# A nanobody against a bacterial HMA domain, substitution by substitution

We began with a nanobody of 121 residues, modelled against a bacterial HMA domain-containing protein. It sat with CDR1, CDR2 and part of its framework against the target's helices, while CDR3 reached along the neighbouring loops.

The target: MAQVKKVTLNIQGMHCNSCASGIQMVLQSTDGVLNASANYDAKKGEVEFDEERTNIDAILKAIEQLGYKAMPQ

The starting nanobody: EVQLVESGGGLVQAGGSLRLSCAASGFTVSDYLMDWYRQAPGKQRVVVASIFRSGITGYSNSVKGRFTISRDNAKNTVYLQMNSLKPEDTAVYYCAADRSGPEFEEGEHYWGQGTQVTVSS

The two are predicted to dock like this:
Amino acid sequence: MAQVKKVTLNIQGMHCNSCASGIQMVLQSTDGVLNASANYDAKKGEVEFDEERTNIDAILKAIEQLGYKAMPQ
Amino acid sequence: EVQLVESGGGLVQAGGSLRLSCAASGFTVSDYLMDWYRQAPGKQRVVVASIFRSGITGYSNSVKGRFTISRDNAKNTVYLQMNSLKPEDTAVYYCAADRSGPEFEEGEHYWGQGTQVTVSS
Repeated sequence: MAQVKKVTLNIQGMHCNSCASGIQMVLQSTDGVLNASANYDAKKGEVEFDEERTNIDAILKAIEQLGYKAMPQ
Repeated sequence: EVQLVESGGGLVQAGGSLRLSCAASGFTVSDYLMDWYRQAPGKQRVVVASIFRSGITGYSNSVKGRFTISRDNAKNTVYLQMNSLKPEDTAVYYCAADRSGPEFEEGEHYWGQGTQVTVSS
């Protein structure tokens, strides 16, 4: 059984809706991520992931590699 | 002056391929988040592919596995390779640029004028 966890993220550096859409698209293609969303106006993201395949630190690094800063709420 | 000029659109049969180009001037494409959007008649403009400053790429579910975004920094040009085209891909395709990241207080956003892609069944 997958160990699914949902985490809300604060994301800095998004200046347009396409930034949020791009982050969402990359996270949705990341191994272990079951669902992802990002909201430019709220400066937040949300990820749902399988703890057996990935972890929050790997997800945060992925967002930072895109050129943003992210931390758990 | 910043310009983004899209080209490569046209009429193609379903299952076919096209490559779109976006030639940029006035800025360096590798310093920006570069996107391809599309707008079908009567629909909202939506992002389908992005290439980040790092070179990491992202795709919408509707095009993943079929479209590839890339850039050629020497030509200051971004491409969208579109394979296995479907009638649902018919739209005006737009190139867009956004300067983003926590080191900037404000973004810069630029759009091209668009290129028509028509996929016949």

Residues are numbered sequentially along each chain, not by an antibody scheme. Every structure and outcome here was computed, and none was measured in an assay.

On the helical side, the binder's Phe52 lay against the target's Gly22, Val26, Leu66 and Tyr68, with binder Ile56 nearby. The binder's Leu33 touched target Cys19, and its Asp35 and Lys64 hydrogen-bonded to target Ser18 and Ser29, respectively. On the loop side, the backbone of CDR3 formed hydrogen bonds with the target's Gly13 and His15. Each round tried one substitution on the best design so far.

## Round 1: Arg99 to Lys

Arg99, in CDR3, only grazed the target's His15. Replacing it with lysine left predicted affinity about the same, so the starting design stayed.

Lys99 made no lasting contact, although elsewhere the binder's Val47 picked up target Ser21. Exchanging positive side chains at the rim probably gave the interface little to respond to.

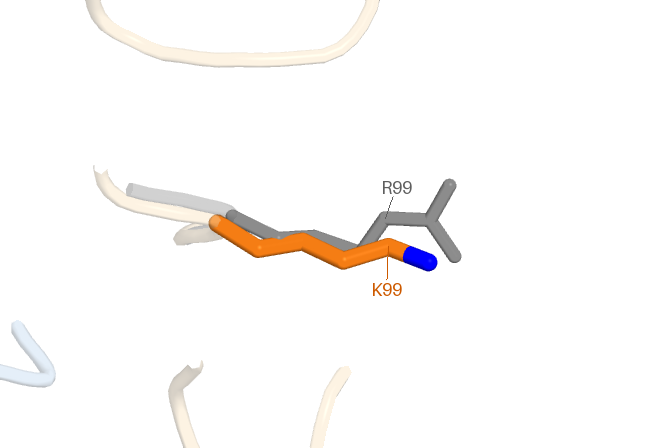
Arg99 to Lys, with the old side chain in gray and the new in orange; target residues, blue in these close-ups, are too distant to appear here. In every panel, a dashed line is a polar contact in that particular model; only those that persist from model to model count as bonds in the text.

## Round 2: Pro102 to Tyr

Further along CDR3, Pro102 rested against the target's Gln12, Gly13 and Lys69. With tyrosine there, predicted affinity increased, and this became the best design so far.

Tyr102 lay against target Gln12, Tyr68 and Lys69, and its backbone hydrogen-bonded to that of Gly67. The binder's Ser100 also gained a bond to the target's Gly13 backbone, and binder His109 settled against target His15. Proline has no backbone NH to donate, so the gain may have come from the main chain as well as the new ring.

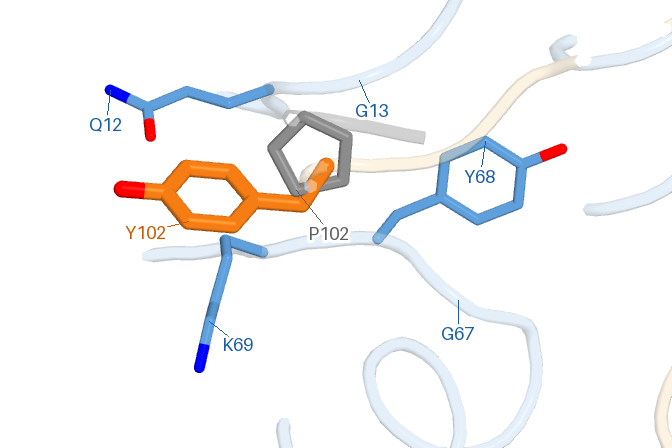
Pro102 to Tyr, beside target Gln12, Gly13, Gly67, Tyr68 and Lys69.

## Round 3: Ser100 to Phe

With Tyr102 carried forward, CDR3's Ser100, now hydrogen-bonded to the backbone of target Gly13, became phenylalanine. Predicted binding was far weaker, and serine was kept.

The variant could not be placed reliably on the target, so there were no new contacts to read. Plausibly, a small polar site took badly to a large ring that offered no hydrogen bond.

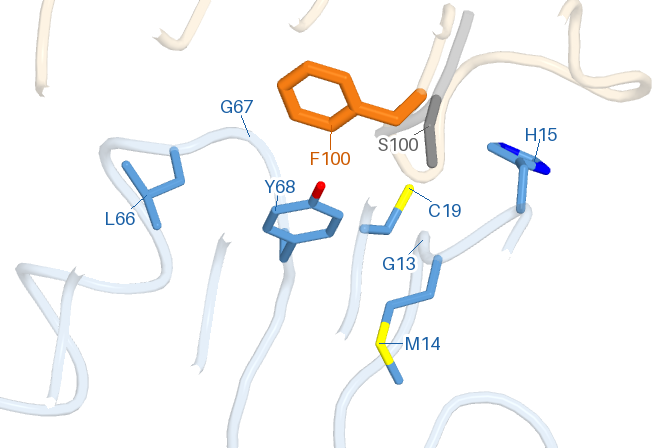
Ser100 to Phe, among target residues including Gly13, His15, Cys19 and Tyr68.

## Round 4: Thr57 to Val

Over in CDR2, Thr57 just brushed the target's Val26. Valine in its place performed about equally in silico and was not adopted.

Val57 stayed just as marginal. The two side chains have similar shapes, and the threonine hydroxyl apparently did little for the interface.

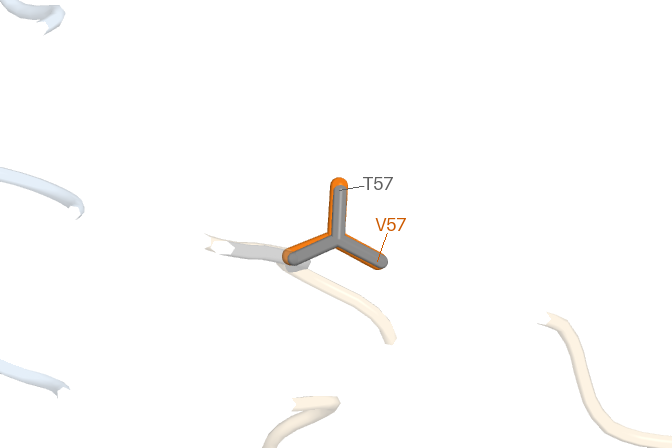
Thr57 to Val, with no target residue near enough to draw.

## Round 5: Gly101 to Arg

Gly101, in CDR3, used its backbone to hydrogen-bond with the target's Gly13 backbone and with His15. When it became arginine, predicted affinity decreased sharply, and the substitution was dropped.

No trustworthy arrangement of the complex emerged. Main chains must approach closely to bond, which may have left no room for a side chain.

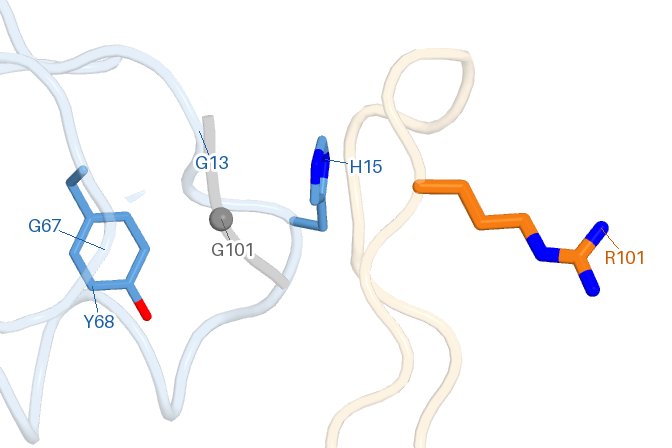
Gly101 to Arg, overlaid on the earlier design's pose, with target Gly13, His15, Gly67 and Tyr68.

## Round 6: Gly101 to Lys

Lysine, slimmer at its tip than arginine, next replaced the same glycine beside target Gly13 and His15. It underperformed badly in silico, so Gly101 remained.

Again the binder's placement was uncertain. Since lysine and arginine are both long and positive, these rounds could not separate bulk from charge.

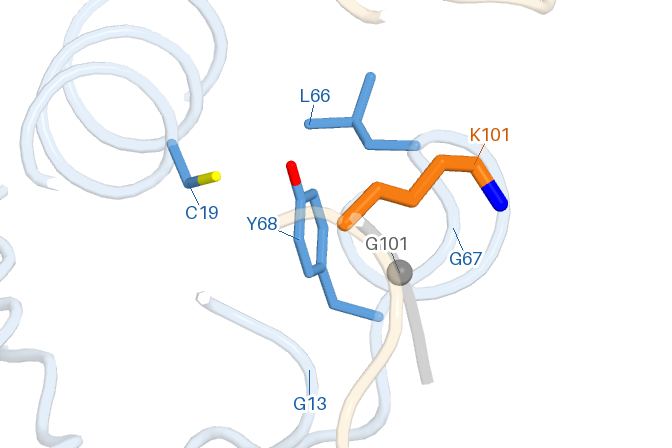
Gly101 to Lys, overlaid on the earlier design's pose, with target Gly13, Cys19, Leu66, Gly67 and Tyr68.

## Round 7: Phe52 to Tyr

CDR2's Phe52 sat among the target's Gly22, Val26, Leu66 and Tyr68, and tyrosine added only a hydroxyl. Predicted binding became much weaker, and phenylalanine stayed.

Tyr52 kept those neighbours and even hydrogen-bonded to the Gly22 backbone. Elsewhere, however, the binder's Leu33 lost target Cys19, its His109 no longer packed against target His15, and its Asp35 lost the bond to target Ser18, which binder Tyr37 took up. The patch probably fitted phenylalanine so closely that accommodating the hydroxyl shifted the surrounding interface. Here an added hydrogen bond came with a net loss.

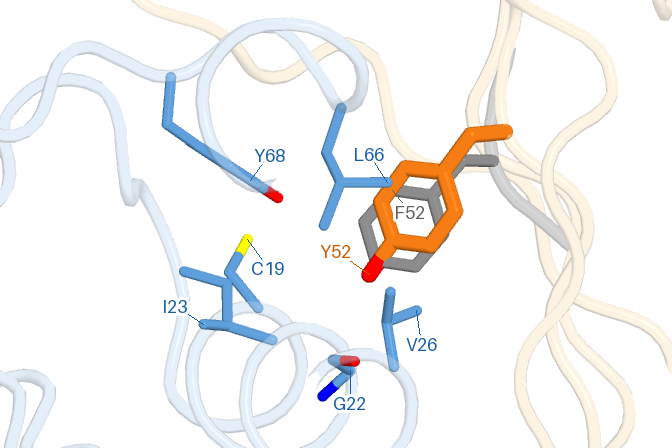
Phe52 to Tyr, facing target Cys19, Gly22, Ile23, Val26, Leu66 and Tyr68.

## Round 8: Gly101 to Phe

Back at Gly101, with its backbone bonds to target Gly13 and His15, the replacement was an uncharged phenylalanine. A large decrease in predicted affinity followed, and the variant was set aside.

It had no dependable binding geometry. Positive charge alone therefore seemed unlikely to explain this position, leaving crowding or the loss of glycine's flexibility as better candidates.

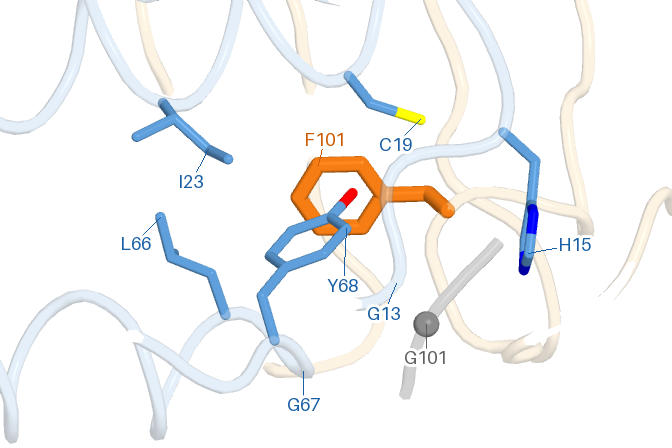
Gly101 to Phe, overlaid on the earlier design's pose, with target residues including Gly13, His15, Ile23 and Tyr68.

## Round 9: Ser100 to Tyr

Ser100, bonded to the target's Gly13 backbone, was changed to tyrosine. Predicted binding was weaker, and the best design so far stood.

Tyr100 reached target Cys19, Leu66, Gly67 and Tyr68 and hydrogen-bonded to the Leu66 backbone. But the Gly13 bond was gone, and the binder's His109 lost its hold on target His15 and Cys16. The hydroxyl may explain why tyrosine suffered less than phenylalanine, while either ring probably displaced part of CDR3.

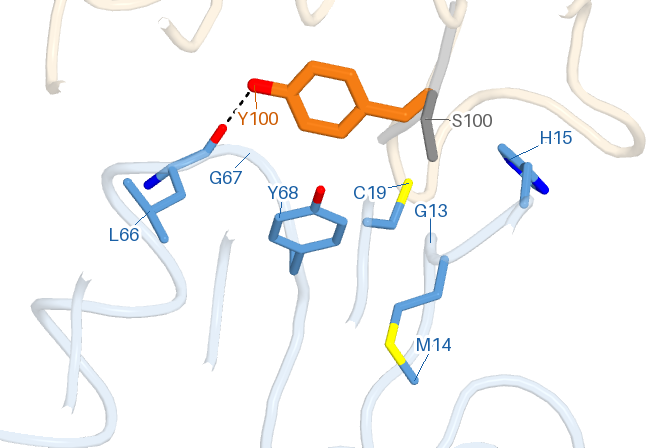
Ser100 to Tyr, with target residues including Gly13, Cys19, Leu66, Gly67 and Tyr68.

## Round 10: Tyr102 to Trp

Tyr102 touched target Gln12, Tyr68 and Lys69 and bonded to Gly67 through the backbone. Enlarging it to tryptophan left predicted affinity essentially unchanged, so tyrosine was retained.

Trp102 preserved the backbone bond and the contacts with Tyr68 and Lys69, though not Gln12. Either aromatic ring seemed adequate for this surface.

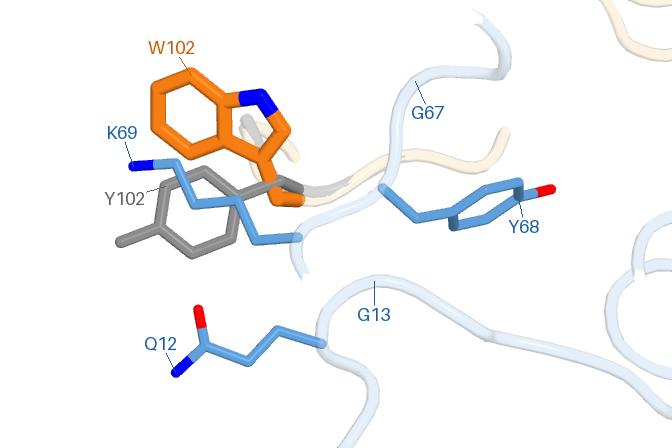
Tyr102 to Trp, beside target Gln12, Gly13, Gly67, Tyr68 and Lys69.

## Round 11: Gly101 to Pro

Compact, rigid proline then replaced Gly101, the backbone partner of target Gly13 and His15. This design underperformed by a wide margin in silico and was discarded.

Its position on the target was unresolved. Proline removes the backbone NH, restricts the chain's angles and adds bulk, any of which could have spoiled the close approach glycine allowed.

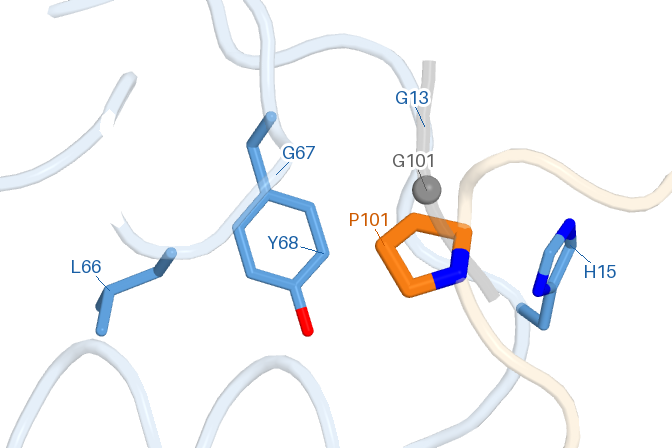
Gly101 to Pro, near target Gly13, His15, Leu66, Gly67 and Tyr68.

## Round 12: Tyr102 to Arg

Arginine took the place of Tyr102, whose ring lay across target Gln12, Tyr68 and Lys69. Predicted affinity decreased steeply, and Tyr102 stayed.

The complex was too uncertain to assign contacts. Arginine has a backbone NH, as tyrosine and tryptophan do, so that feature was evidently not enough. Losing a ring's packing surface and bringing positive charge near target Lys69 may both have hurt.

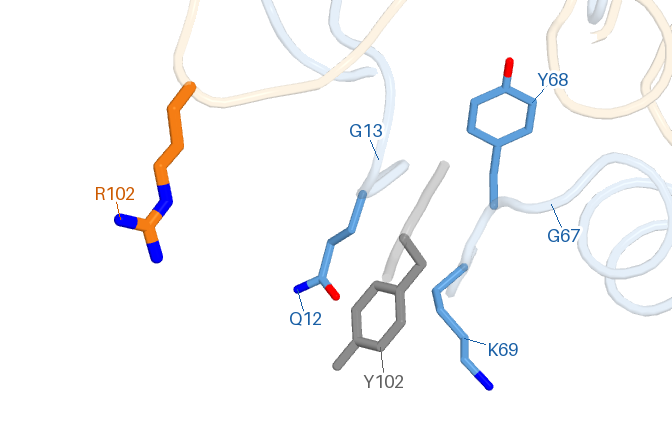
Tyr102 to Arg, overlaid on the earlier design's pose, with target Gln12, Gly13, Gly67, Tyr68 and Lys69.

## Round 13: Glu106 to Tyr

Glu106, in CDR3, made only glancing contact with target His15. With tyrosine there, predicted binding was comparable, and the substitution was not carried forward.

Tyr106 remained on the fringe, while the binder's His109 lost its contacts with target His15 and Cys16. That this cost so little suggested those contacts were dispensable, and probably not the main problem with Tyr100.

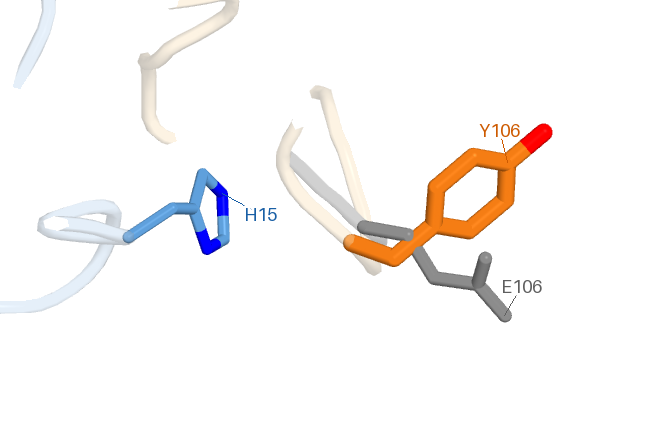
Glu106 to Tyr, near target His15.

## Round 14: Tyr59 to Trp

CDR2's Tyr59, which skimmed the target's Met25, became tryptophan. Predicted affinity decreased, so tyrosine was kept.

Trp59 engaged Met25 no better. The binder's Lys64 lost its hydrogen bond to target Ser29, and its His109 came away from target His15. The larger ring may have disturbed its surroundings, but its own contacts did not explain the result.

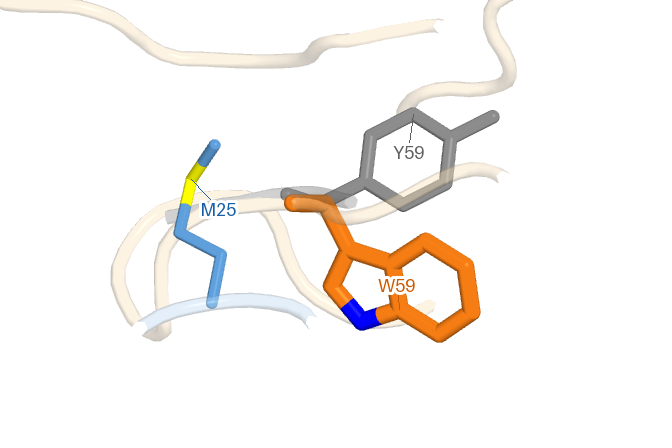
Tyr59 to Trp, near target Met25.

## Round 15: Ser50 to Ile

Ser50, also in CDR2, scarcely reached the target's Gly22 and Met25. With isoleucine, predicted binding was far stronger. This variant, carrying Ile50 and Tyr102, became the best design so far.

Ile50 nestled against target Ser18, Ser21 and Met25, along one face of a helix. Its branched hydrophobic side chain probably filled a gap that serine had left open. The binder's His109 lost target His15 and Cys16, again suggesting that those contacts were optional.

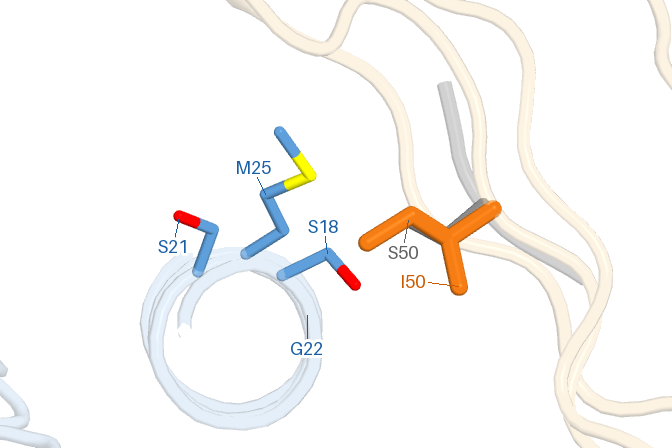
Ser50 to Ile, facing target Ser18, Ser21, Gly22 and Met25.

## Round 16: Phe52 to Val

In that design, Phe52 contacted target Gly22, Leu66 and Tyr68. Valine, smaller but still hydrophobic, greatly underperformed in silico, and Phe52 was retained.

Val52 reached only Leu66. The binder's Leu33 lost target Cys19, and its Asp35 and Ile50 both lost target Ser18. Taken with the tyrosine result, this suggested that phenylalanine's particular size and nonpolar edge helped seat the neighbouring residues.

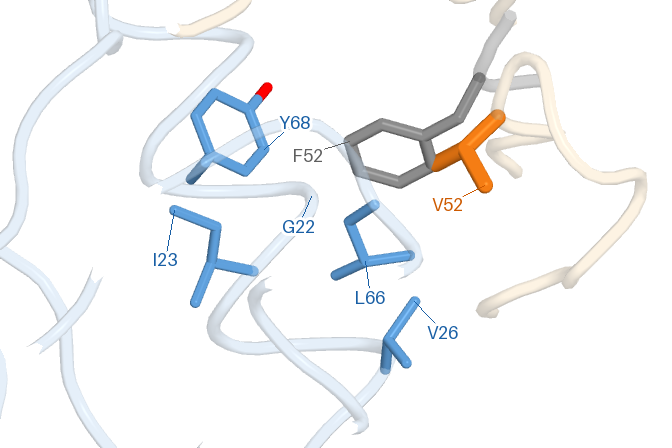
Phe52 to Val, facing target Gly22, Ile23, Val26, Leu66 and Tyr68.

## The design with Ser50 to Ile and Pro102 to Tyr

The best design overall carried Ile50 and Tyr102. Its predicted binding was far stronger than the starting nanobody's, and its interface was modelled with confidence.

Its sequence: EVQLVESGGGLVQAGGSLRLSCAASGFTVSDYLMDWYRQAPGKQRVVVAIIFRSGITGYSNSVKGRFTISRDNAKNTVYLQMNSLKPEDTAVYYCAADRSGYEFEEGEHYWGQGTQVTVSS

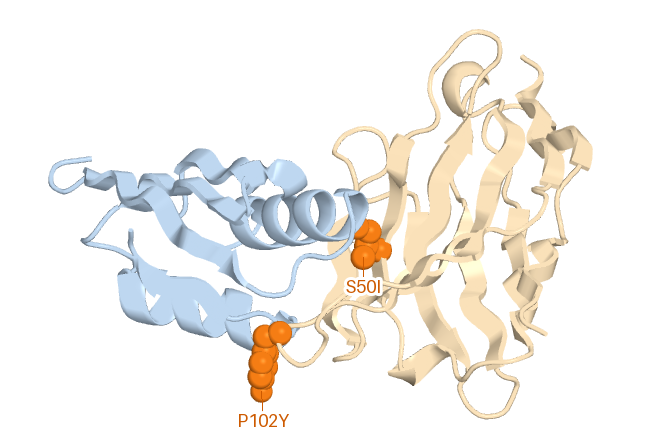
The whole final complex, with the target in pale blue, the binder in pale orange, and the Ile50 and Tyr102 side chains as orange spheres.

So what did this target want from a binder? Against its helices, the predictions favored closely fitted hydrophobic side chains: Ile50 along target Ser18, Ser21 and Met25, and Phe52 on target Gly22, Leu66 and Tyr68. Around them, the binder's Leu33 and Ile56 added packing, and its Asp35, Lys64 and Asp98 added hydrogen bonds, though none of these was varied.

Against the target's loops, the predictions favored a CDR3 whose backbone could come close. That meant a small polar serine at 100, glycine at 101, and an aromatic residue, tyrosine or tryptophan, at 102. These bonded to target Gly13, His15 and Gly67, with the backbone of binder Phe104 also holding His15.

The predictions argued against every side chain tried at binder position 101, large rings at 100, arginine at 102, tryptophan at 59, and either shrinking Phe52 or giving it a hydroxyl. Substitutions at 57, 99 and 106, which stayed peripheral, made little difference. The largest predicted gain came where a small residue fell just short of the target and a hydrophobic one could reach it.